User: The target is an anti-sigma factor from Micromonospora: MIGTAAVLRDGTPAEPTVLASAPLAAYGSTPPTARGDARVLGSGELHLHVTNLPAVPGYYEVWLINPQNMEMFSVGVLGDGSDVLLPLPPNVDLGQYSVVDVSAEEFDNNTAHSGDSLLRGSLTG

The starting design is an 87-residue minibinder: QNSFSITESPEYGLELFRMLIKLLAYSIAGKKKEIKEIIEQIKKQLKKVPKSKLKYIENMIKWFRELFPAIPKKYLDYLLKEVKKLQ

A model of the two together, with the target as the first chain:
């Protein structure tokens, strides 16, 4: 009974290994129906799925944050879709940069995090 | 193929990486004025990078060129030429 299960599982080469995951909850004043899920894959990519994000005049940006010292860096941009696959920079220590954050950012050349977090969650493996 | 590390030059690597993410966002959104402005900021930041670290920055820009096709190649090729001038 392998063919039916393969179709339901896509029947393709092995599914990517999930090294860590984070449910993302609405942060601050973000409507509580906003949700997300982040998964760090063995391929070195971050898969992000979001629903019900409020519209923003700028764009959505994705960050990894070290909660011990609040150092952070951006890992990419979430476009118009509900899903994105973001390549992570090499050598990221996910034990330290364990918080995933999605923010509303402006087209203003300010490289600092805006302070307008929409979703946030902690990676666990 | 050599990788890069954003922690290799923390003052320069993290800031340049973030500026390249801004370039990505502007390119996706078609924000032509902002593209021009962030490219000039990147050029200024490149001048602050020690020569011994410019290879890692070159690899970072090539990594963006490979993995973020939404950024028109001409911008990244231009920045790679600017890095070469500094080496």
């Amino acid at each position: 009974m392998i063919g039916t299960a393969a179709v339901l599982r896509d029947g393709t080469p092995a599914e990517p290994t999930v090294l860590a995951s984070a449910p993302l909850a609405a942060y601050g004043s973000t409507p509580p129906t906003a949700r997300g899920d982040a998964r760090v894959l063995g391929s070195g990519e971050l898969h992000l799925h979001v629903t019900n994000l409020p519209a923003v005049p700028g764009y959505y940006e994705v960050w990894l944050i070290n909660p011990q010292n609040m150092e952070m860096f951006s890992v990419g941009v979430l476009g118009d879709g509900s899903d994105v696959l973001l390549p992570l920079p090499p050598n990221v220590d996910l034990g330290q940069y364990s918080v995933v954050d999605v923010s509303a950012e402006e087209f203003d050349n300010n490289t600092a995090h805006s302070g307008d977090s929409l979703l946030r969650g902690s990676l666990t493996g | 193929q050599n990788s890069f590390s954003i922690t290799e030059s923390p003052e320069y690597g993290l800031e340049l990486f973030r500026m390249l993410i801004k370039l990505l966002a502007y390119s996706i959104a078609g924000k032509k004025k902002e593209i021009k402005e962030i490219i000039e900021q990147i050029k200024k930041q490149l001048k602050k990078v020690p020569k011994s670290k410019l290879k890692y920055i070159e690899n970072m820009i090539k990594w963006f060129r490979e993995l973020f096709p939404a950024i028109p190649k001409k911008y990244l090729d231009y920045l790679l030429k600017e890095v070469k001038k500094l080496q």

Where does it sit?

Reply: Its first helix lies across the target's strands, from Tyr59 to Val77, and beside the target loop carrying Phe107 to Thr111. Helix 2 also reaches that loop, while helix 3 and the binder's N-terminal loop cover target Pro87 to Pro90. All structures and outcomes here are computed from models of the complex, not measured.

User: What do Y26E and I28K in helix 1 do?

Reply: This variant is expected to be a much weaker binder. Binder Tyr26 rests against target Phe107 and hydrogen-bonds to Asn109, while Ile28 grazes target Val77. Charges may suit these hydrophobic neighbours poorly, but the variant cannot be placed reliably.

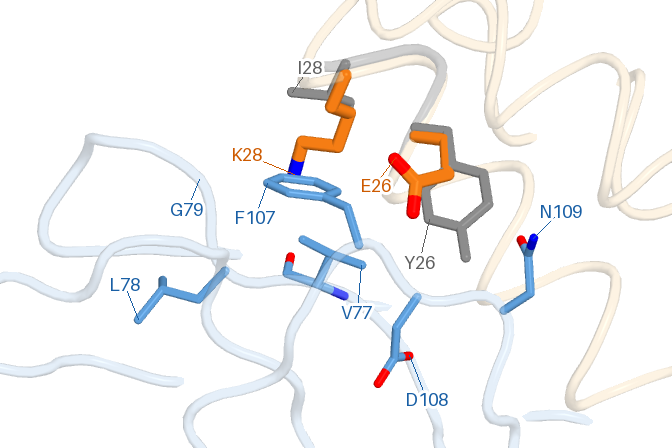
Y26E and I28K are overlaid on the earlier pose near target Val77, Phe107 and Asn109, with old side chains gray, new ones orange and target residues blue. Throughout, dashed lines are the polar contacts of just the one model drawn; some don't hold up in repeat predictions, and the text doesn't count them.

User: What about R18V and K22N?

Reply: The modelled interface deteriorates. Binder Val18 keeps some packing but lacks arginine's salt bridges to target Glu61 and Glu105. Asn22 still bonds to target Tyr59, but loses lysine's salt bridge to Asp108 and bonds to the Glu106 and Asn110 backbones. This acidic region probably prefers long, positive side chains.

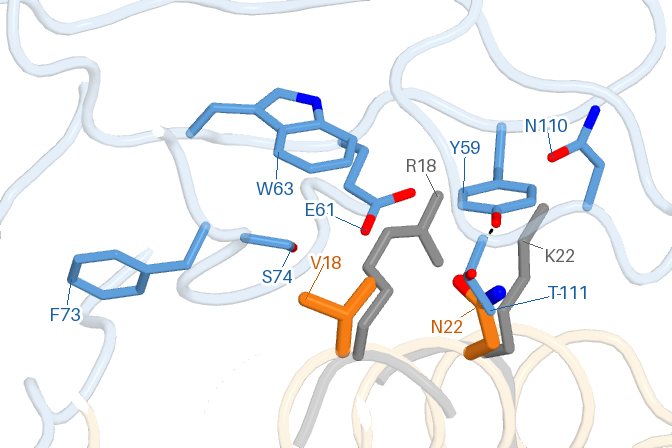
R18V and K22N appear with target Tyr59, Glu61 and Trp63.

User: And I21H with A25R?

Reply: Predicted binding is far weaker, with no dependable pose. Binder Ile21 fits against target Glu61, Ser74 and Gly76, and Ala25 against target Tyr59, so larger polar residues may lack room.

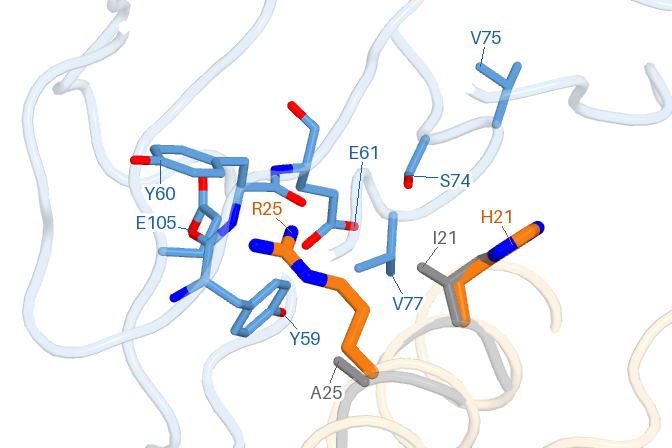
I21H and A25R are overlaid on the earlier pose beside target Tyr59, Glu61 and Ser74.

User: How do L24A and W63Q fare?

Reply: They are predicted to destabilize the complex greatly. Binder Leu24 covers target Val77, and the binder's Trp63, in helix 3, covers target Pro87 to Pro89. Neither replacement holds a contact, and nearby proline packing also lapses, suggesting too much hydrophobic cover goes at once.

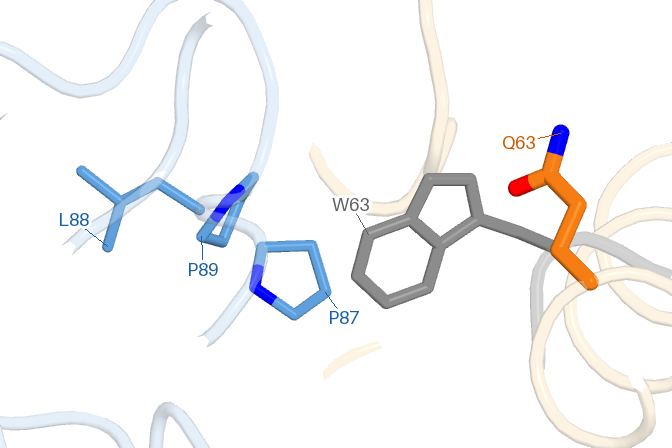
W63Q is shown with target Pro87, Leu88 and Pro89.

User: What happens with A25W and F68Y?

Reply: By the model, binding is much less likely. Binder Tyr68 keeps target Pro87, and Trp25 reaches target Val77 and Phe107, but binder Ile21, Lys22 and Leu24 all give up contacts. The bulky ring may displace its neighbours.

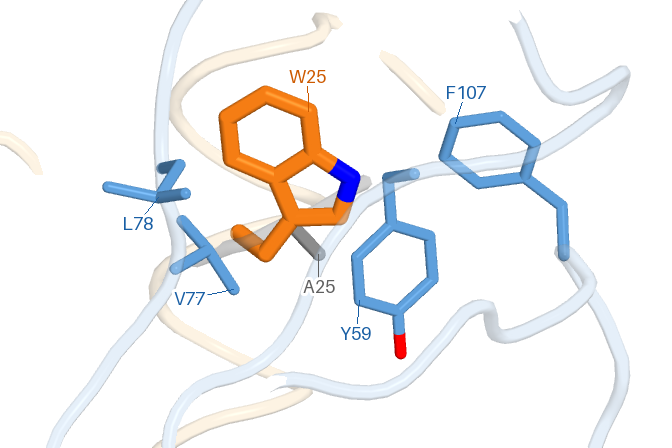
A25W appears among target Tyr59, Val77 and Phe107.

User: And the substitutions E15D and E34D?

Reply: A weaker binder is expected. Binder Asp15 loses glutamate's hydrogen bond to target Thr111, presumably through shorter reach, while position 34 only skims the target either way. Neither change can be blamed alone.

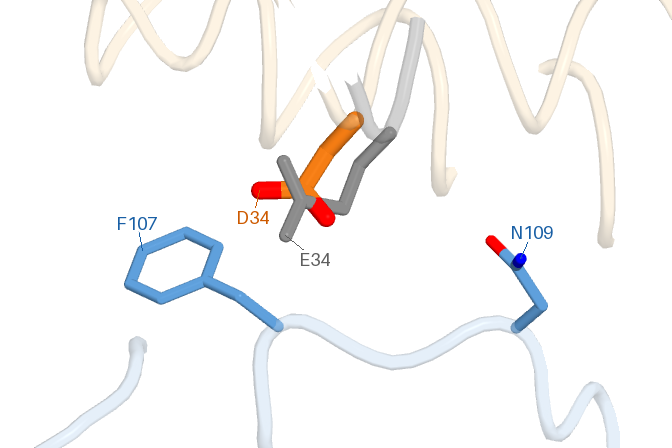
E34D is drawn near target Phe107 and Asn109.

User: What about P10Y and L14N?

Reply: This variant is predicted to bind more tightly and becomes the running best. Early in helix 1, Tyr10 reaches target Glu71, where proline has no lasting contact. Binder Asn14 stays against target Phe73 and adds a hydrogen bond to the Met72 backbone. Both may help by engaging this strand's exposed edge.

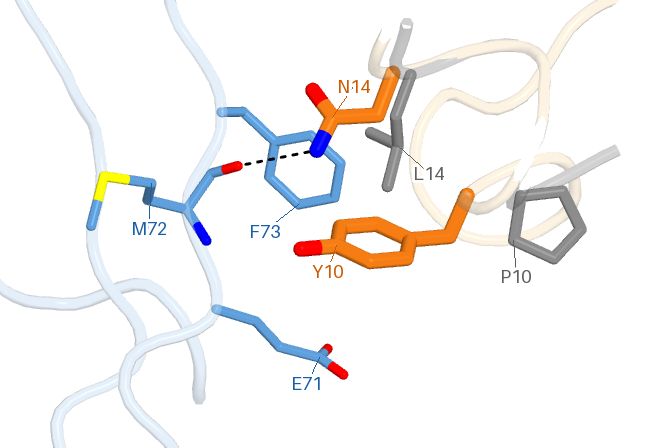
P10Y and L14N appear beside target Glu71, Met72 and Phe73.

User: From there, what do N14H and E37A do?

Reply: The modelled interface deteriorates sharply. Binder His14 keeps asparagine's contacts, but Ala37 cannot make glutamate's hydrogen bond to target Asn109, and binder Gln41 loses its bond to that residue's backbone. A looser hold by helix 2 is one plausible cause.

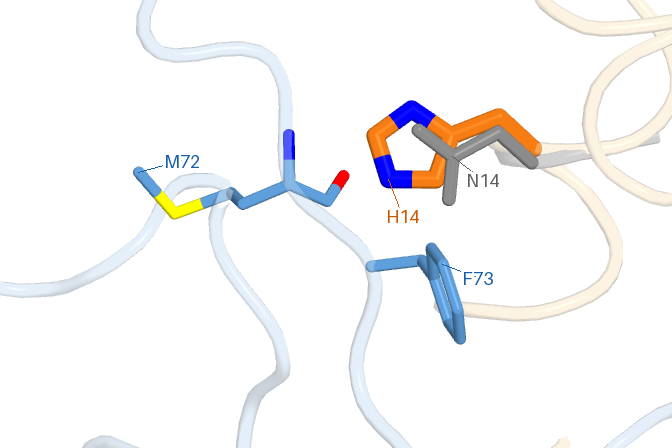
N14H is shown with target Met72 and Phe73.

User: And K22E with Y26H?

Reply: Much weaker binding is predicted. Binder His26 still meets target Phe107 and Asn109, but Glu22 loses lysine's whole polar network. A negative charge probably sits poorly near target Asp108 and the loop's carbonyls.

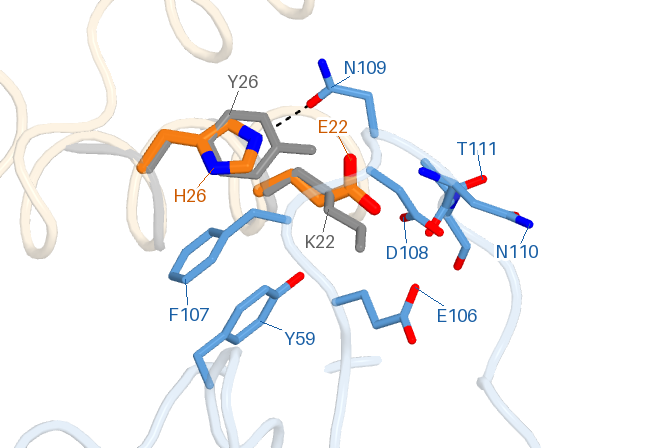
K22E and Y26H appear with target Phe107, Asp108 and Asn109.

User: How about T7Y and R18Y?

Reply: The variant is far less likely to bind, by the model, and its placement is uncertain. In the running best, Thr7 touches target Tyr97, while Arg18 lies against target Trp63 and bonds to the Met72 and Thr111 backbones, without its earlier salt bridges. Tyrosine probably cannot span those sites.

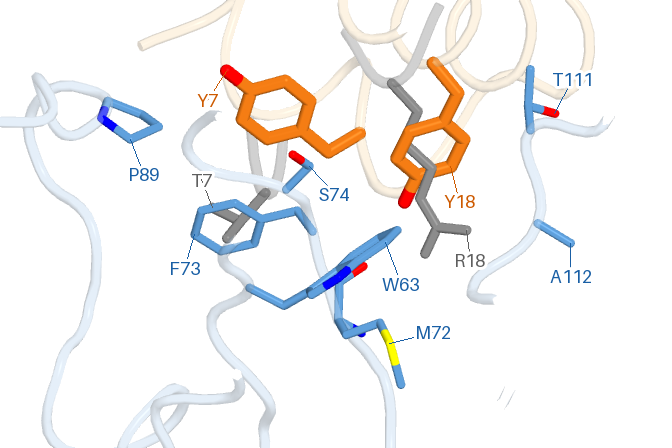
T7Y and R18Y are drawn with target Trp63, Met72 and Thr111.

User: What about T7V and R18M at the same positions?

Reply: These are predicted to destabilize the complex severely. Binder Met18 touches target Thr111 but makes neither backbone bond, and Val7 leaves target Tyr97. The binder's N-terminal loop also rearranges its contacts. Length alone seems no substitute for arginine's polar tip.

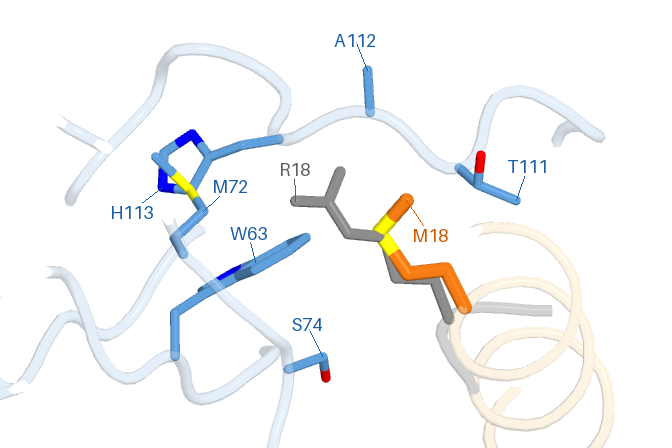
R18M appears near target Trp63, Met72 and Thr111.

User: And K22H with Q41T?

Reply: A far weaker binder is expected. Binder His22 bonds to target Tyr59 and Glu61 but abandons Glu106, Asp108 and Asn110, while Thr41 loses target Asn109. Both shorter side chains apparently miss their partners in the loop.

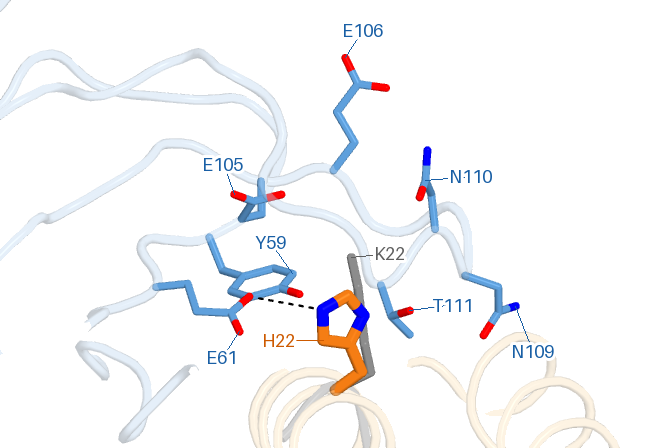
K22H is shown with target Tyr59, Glu61 and Asn110.

User: What do F17M and K22L do?

Reply: The model makes binding much less likely and settles on no trustworthy pose. Binder Phe17's ring, which lies against target Ser74 and Pro89, is gone. Leucine cannot supply binder Lys22's polar bonds, a likely cost given the other substitutions there.

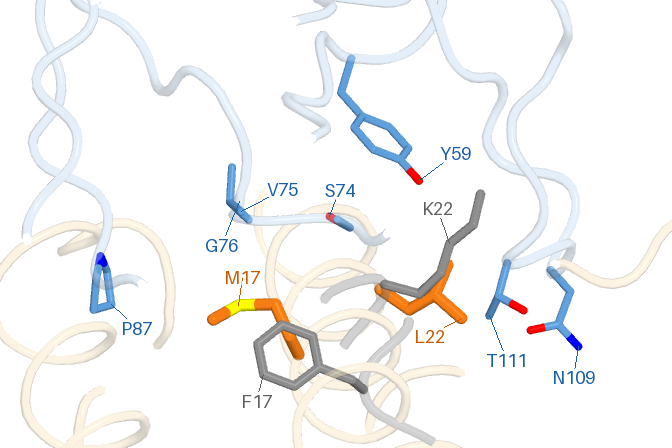
F17M and K22L appear with target Tyr59, Ser74 and Thr111.

User: How do F4Y and I6T, in the N-terminal loop, fare?

Reply: The modelled interface deteriorates greatly. Binder residue 4 leaves target Pro89 and Pro90, and residue 6 moves from target Phe73 to Val92. Binder Gln41 also loses its bond to target Asn109. Added polarity may reposition the loop, though lost packing need not explain the whole drop.

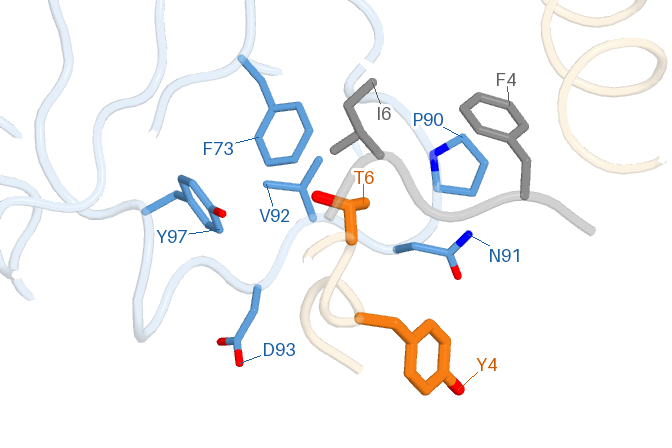
F4Y and I6T appear near target Phe73, Pro90 and Val92, with the old binder overlaid on the new pose.

User: And F4M with I21L?

Reply: This variant is predicted to bind far more weakly. Leucine's different branching at binder position 21 might fit poorly over target Ser74 and Gly76, but without a reliable pose the cause stays open.

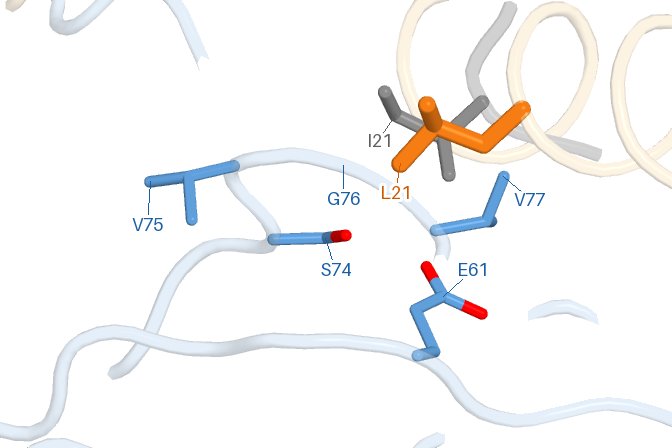
I21L is drawn with target Glu61, Ser74 and Gly76.

User: What about F17R and E34K?

Reply: They are predicted to stabilize the complex, and both join the running best. Binder Arg17 keeps the packing against target Pro89 and adds hydrogen bonds to the Ser74 and Val75 backbones. Lys34, in helix 2, settles against target Phe107. Positive charge plausibly suits this acidic target, though the credit cannot be divided.

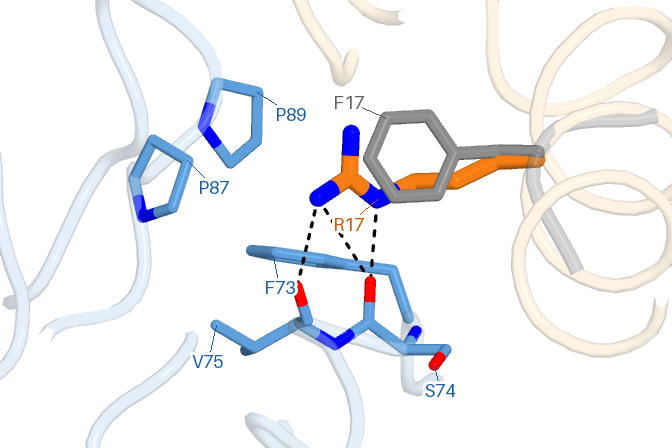
F17R appears beside target Ser74, Val75 and Pro89.

User: What do E15A and I28M do to that design?

Reply: Predicted binding is about the same, so neither is kept. Binder Ala15 gives up the hydrogen bond to target Thr111, while Met28 packs against target Val77. The effects may cancel, or both may be small.

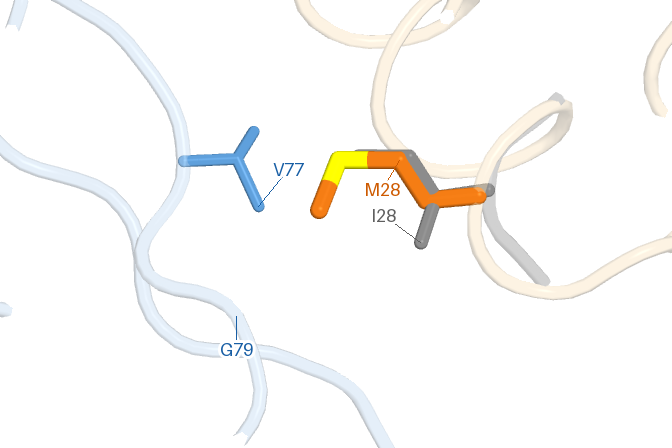
I28M is shown with target Val77 and Gly79.

User: And F4R with W63Q?

Reply: Expected binding hardly changes, and the running best stands. Binder Arg4 leaves target Pro89 and Pro90, and Gln63 merely brushes target Pro90. The contacts do not explain this tolerance. Perhaps Arg17 and Lys34 compensate, or the partner substitutions drive the earlier losses involving these positions.

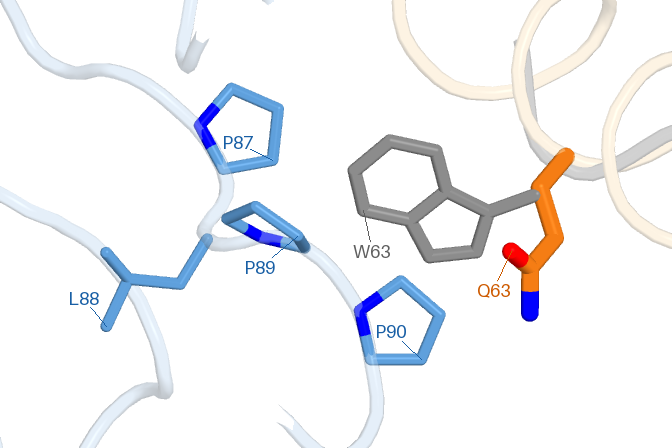
W63Q appears with target Pro87, Pro89 and Pro90.

User: How about I21T and F68V?

Reply: The variant is about as likely to bind, by the model, and is not carried forward. Binder Thr21, branched like isoleucine, keeps the same packing and adds a hydrogen bond to target Ser74, perhaps offsetting Val68's lost contact with target Pro87.

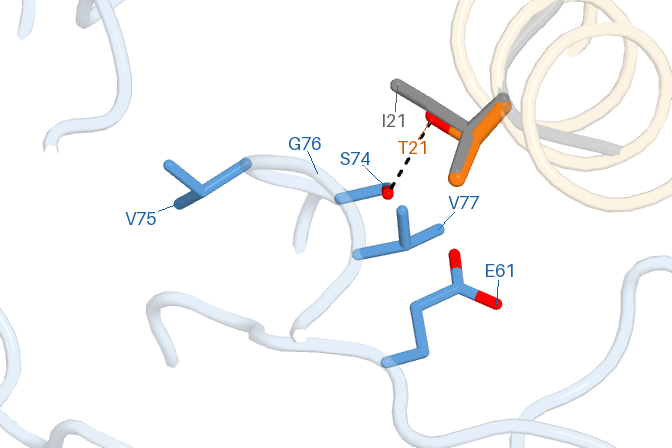
I21T is drawn beside target Glu61, Ser74 and Gly76.

User: Which design is best overall?

Reply: The one carrying P10Y, L14N, F17R and E34K, which has a confidently modelled interface and is expected to be a much stronger binder than the start.

Its sequence is: QNSFSITESYEYGNELRRMLIKLLAYSIAGKKKKIKEIIEQIKKQLKKVPKSKLKYIENMIKWFRELFPAIPKKYLDYLLKEVKKLQ

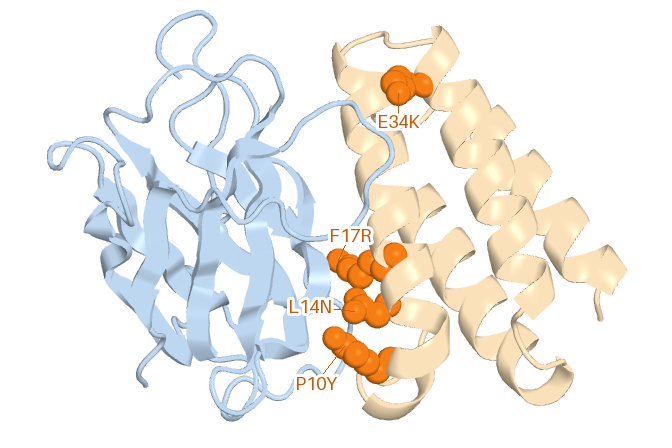
The whole final complex shows the target in pale blue and the binder in pale orange, with side chains changed from the start as orange spheres.

User: What does this target want from a binder?

Reply: The predictions favor a helix that hydrogen-bonds to the target's backbone, although paired substitutions make each position's role an inference. Binder Lys22 ties down the loop around target Asp108, while Asn14, Arg17 and Arg18 bond along target Met72 to Val75, with binder Tyr10 alongside. Around target Phe107 and Asn109, the favored binder residues are aromatic Tyr26, long, positive Lys34 and hydrogen-bonding Glu37.

Against the strands, the models prefer beta-branched isoleucine or threonine at binder position 21, small alanine at 25 and probably hydrophobic leucine at 24. Binder positions 4, 15, 28, 63 and 68 tolerate some change in the best design. The predictions argue against replacing binder Lys22 or Arg18, crowding positions 21 and 25, or stripping hydrogen bonds from target Asn109.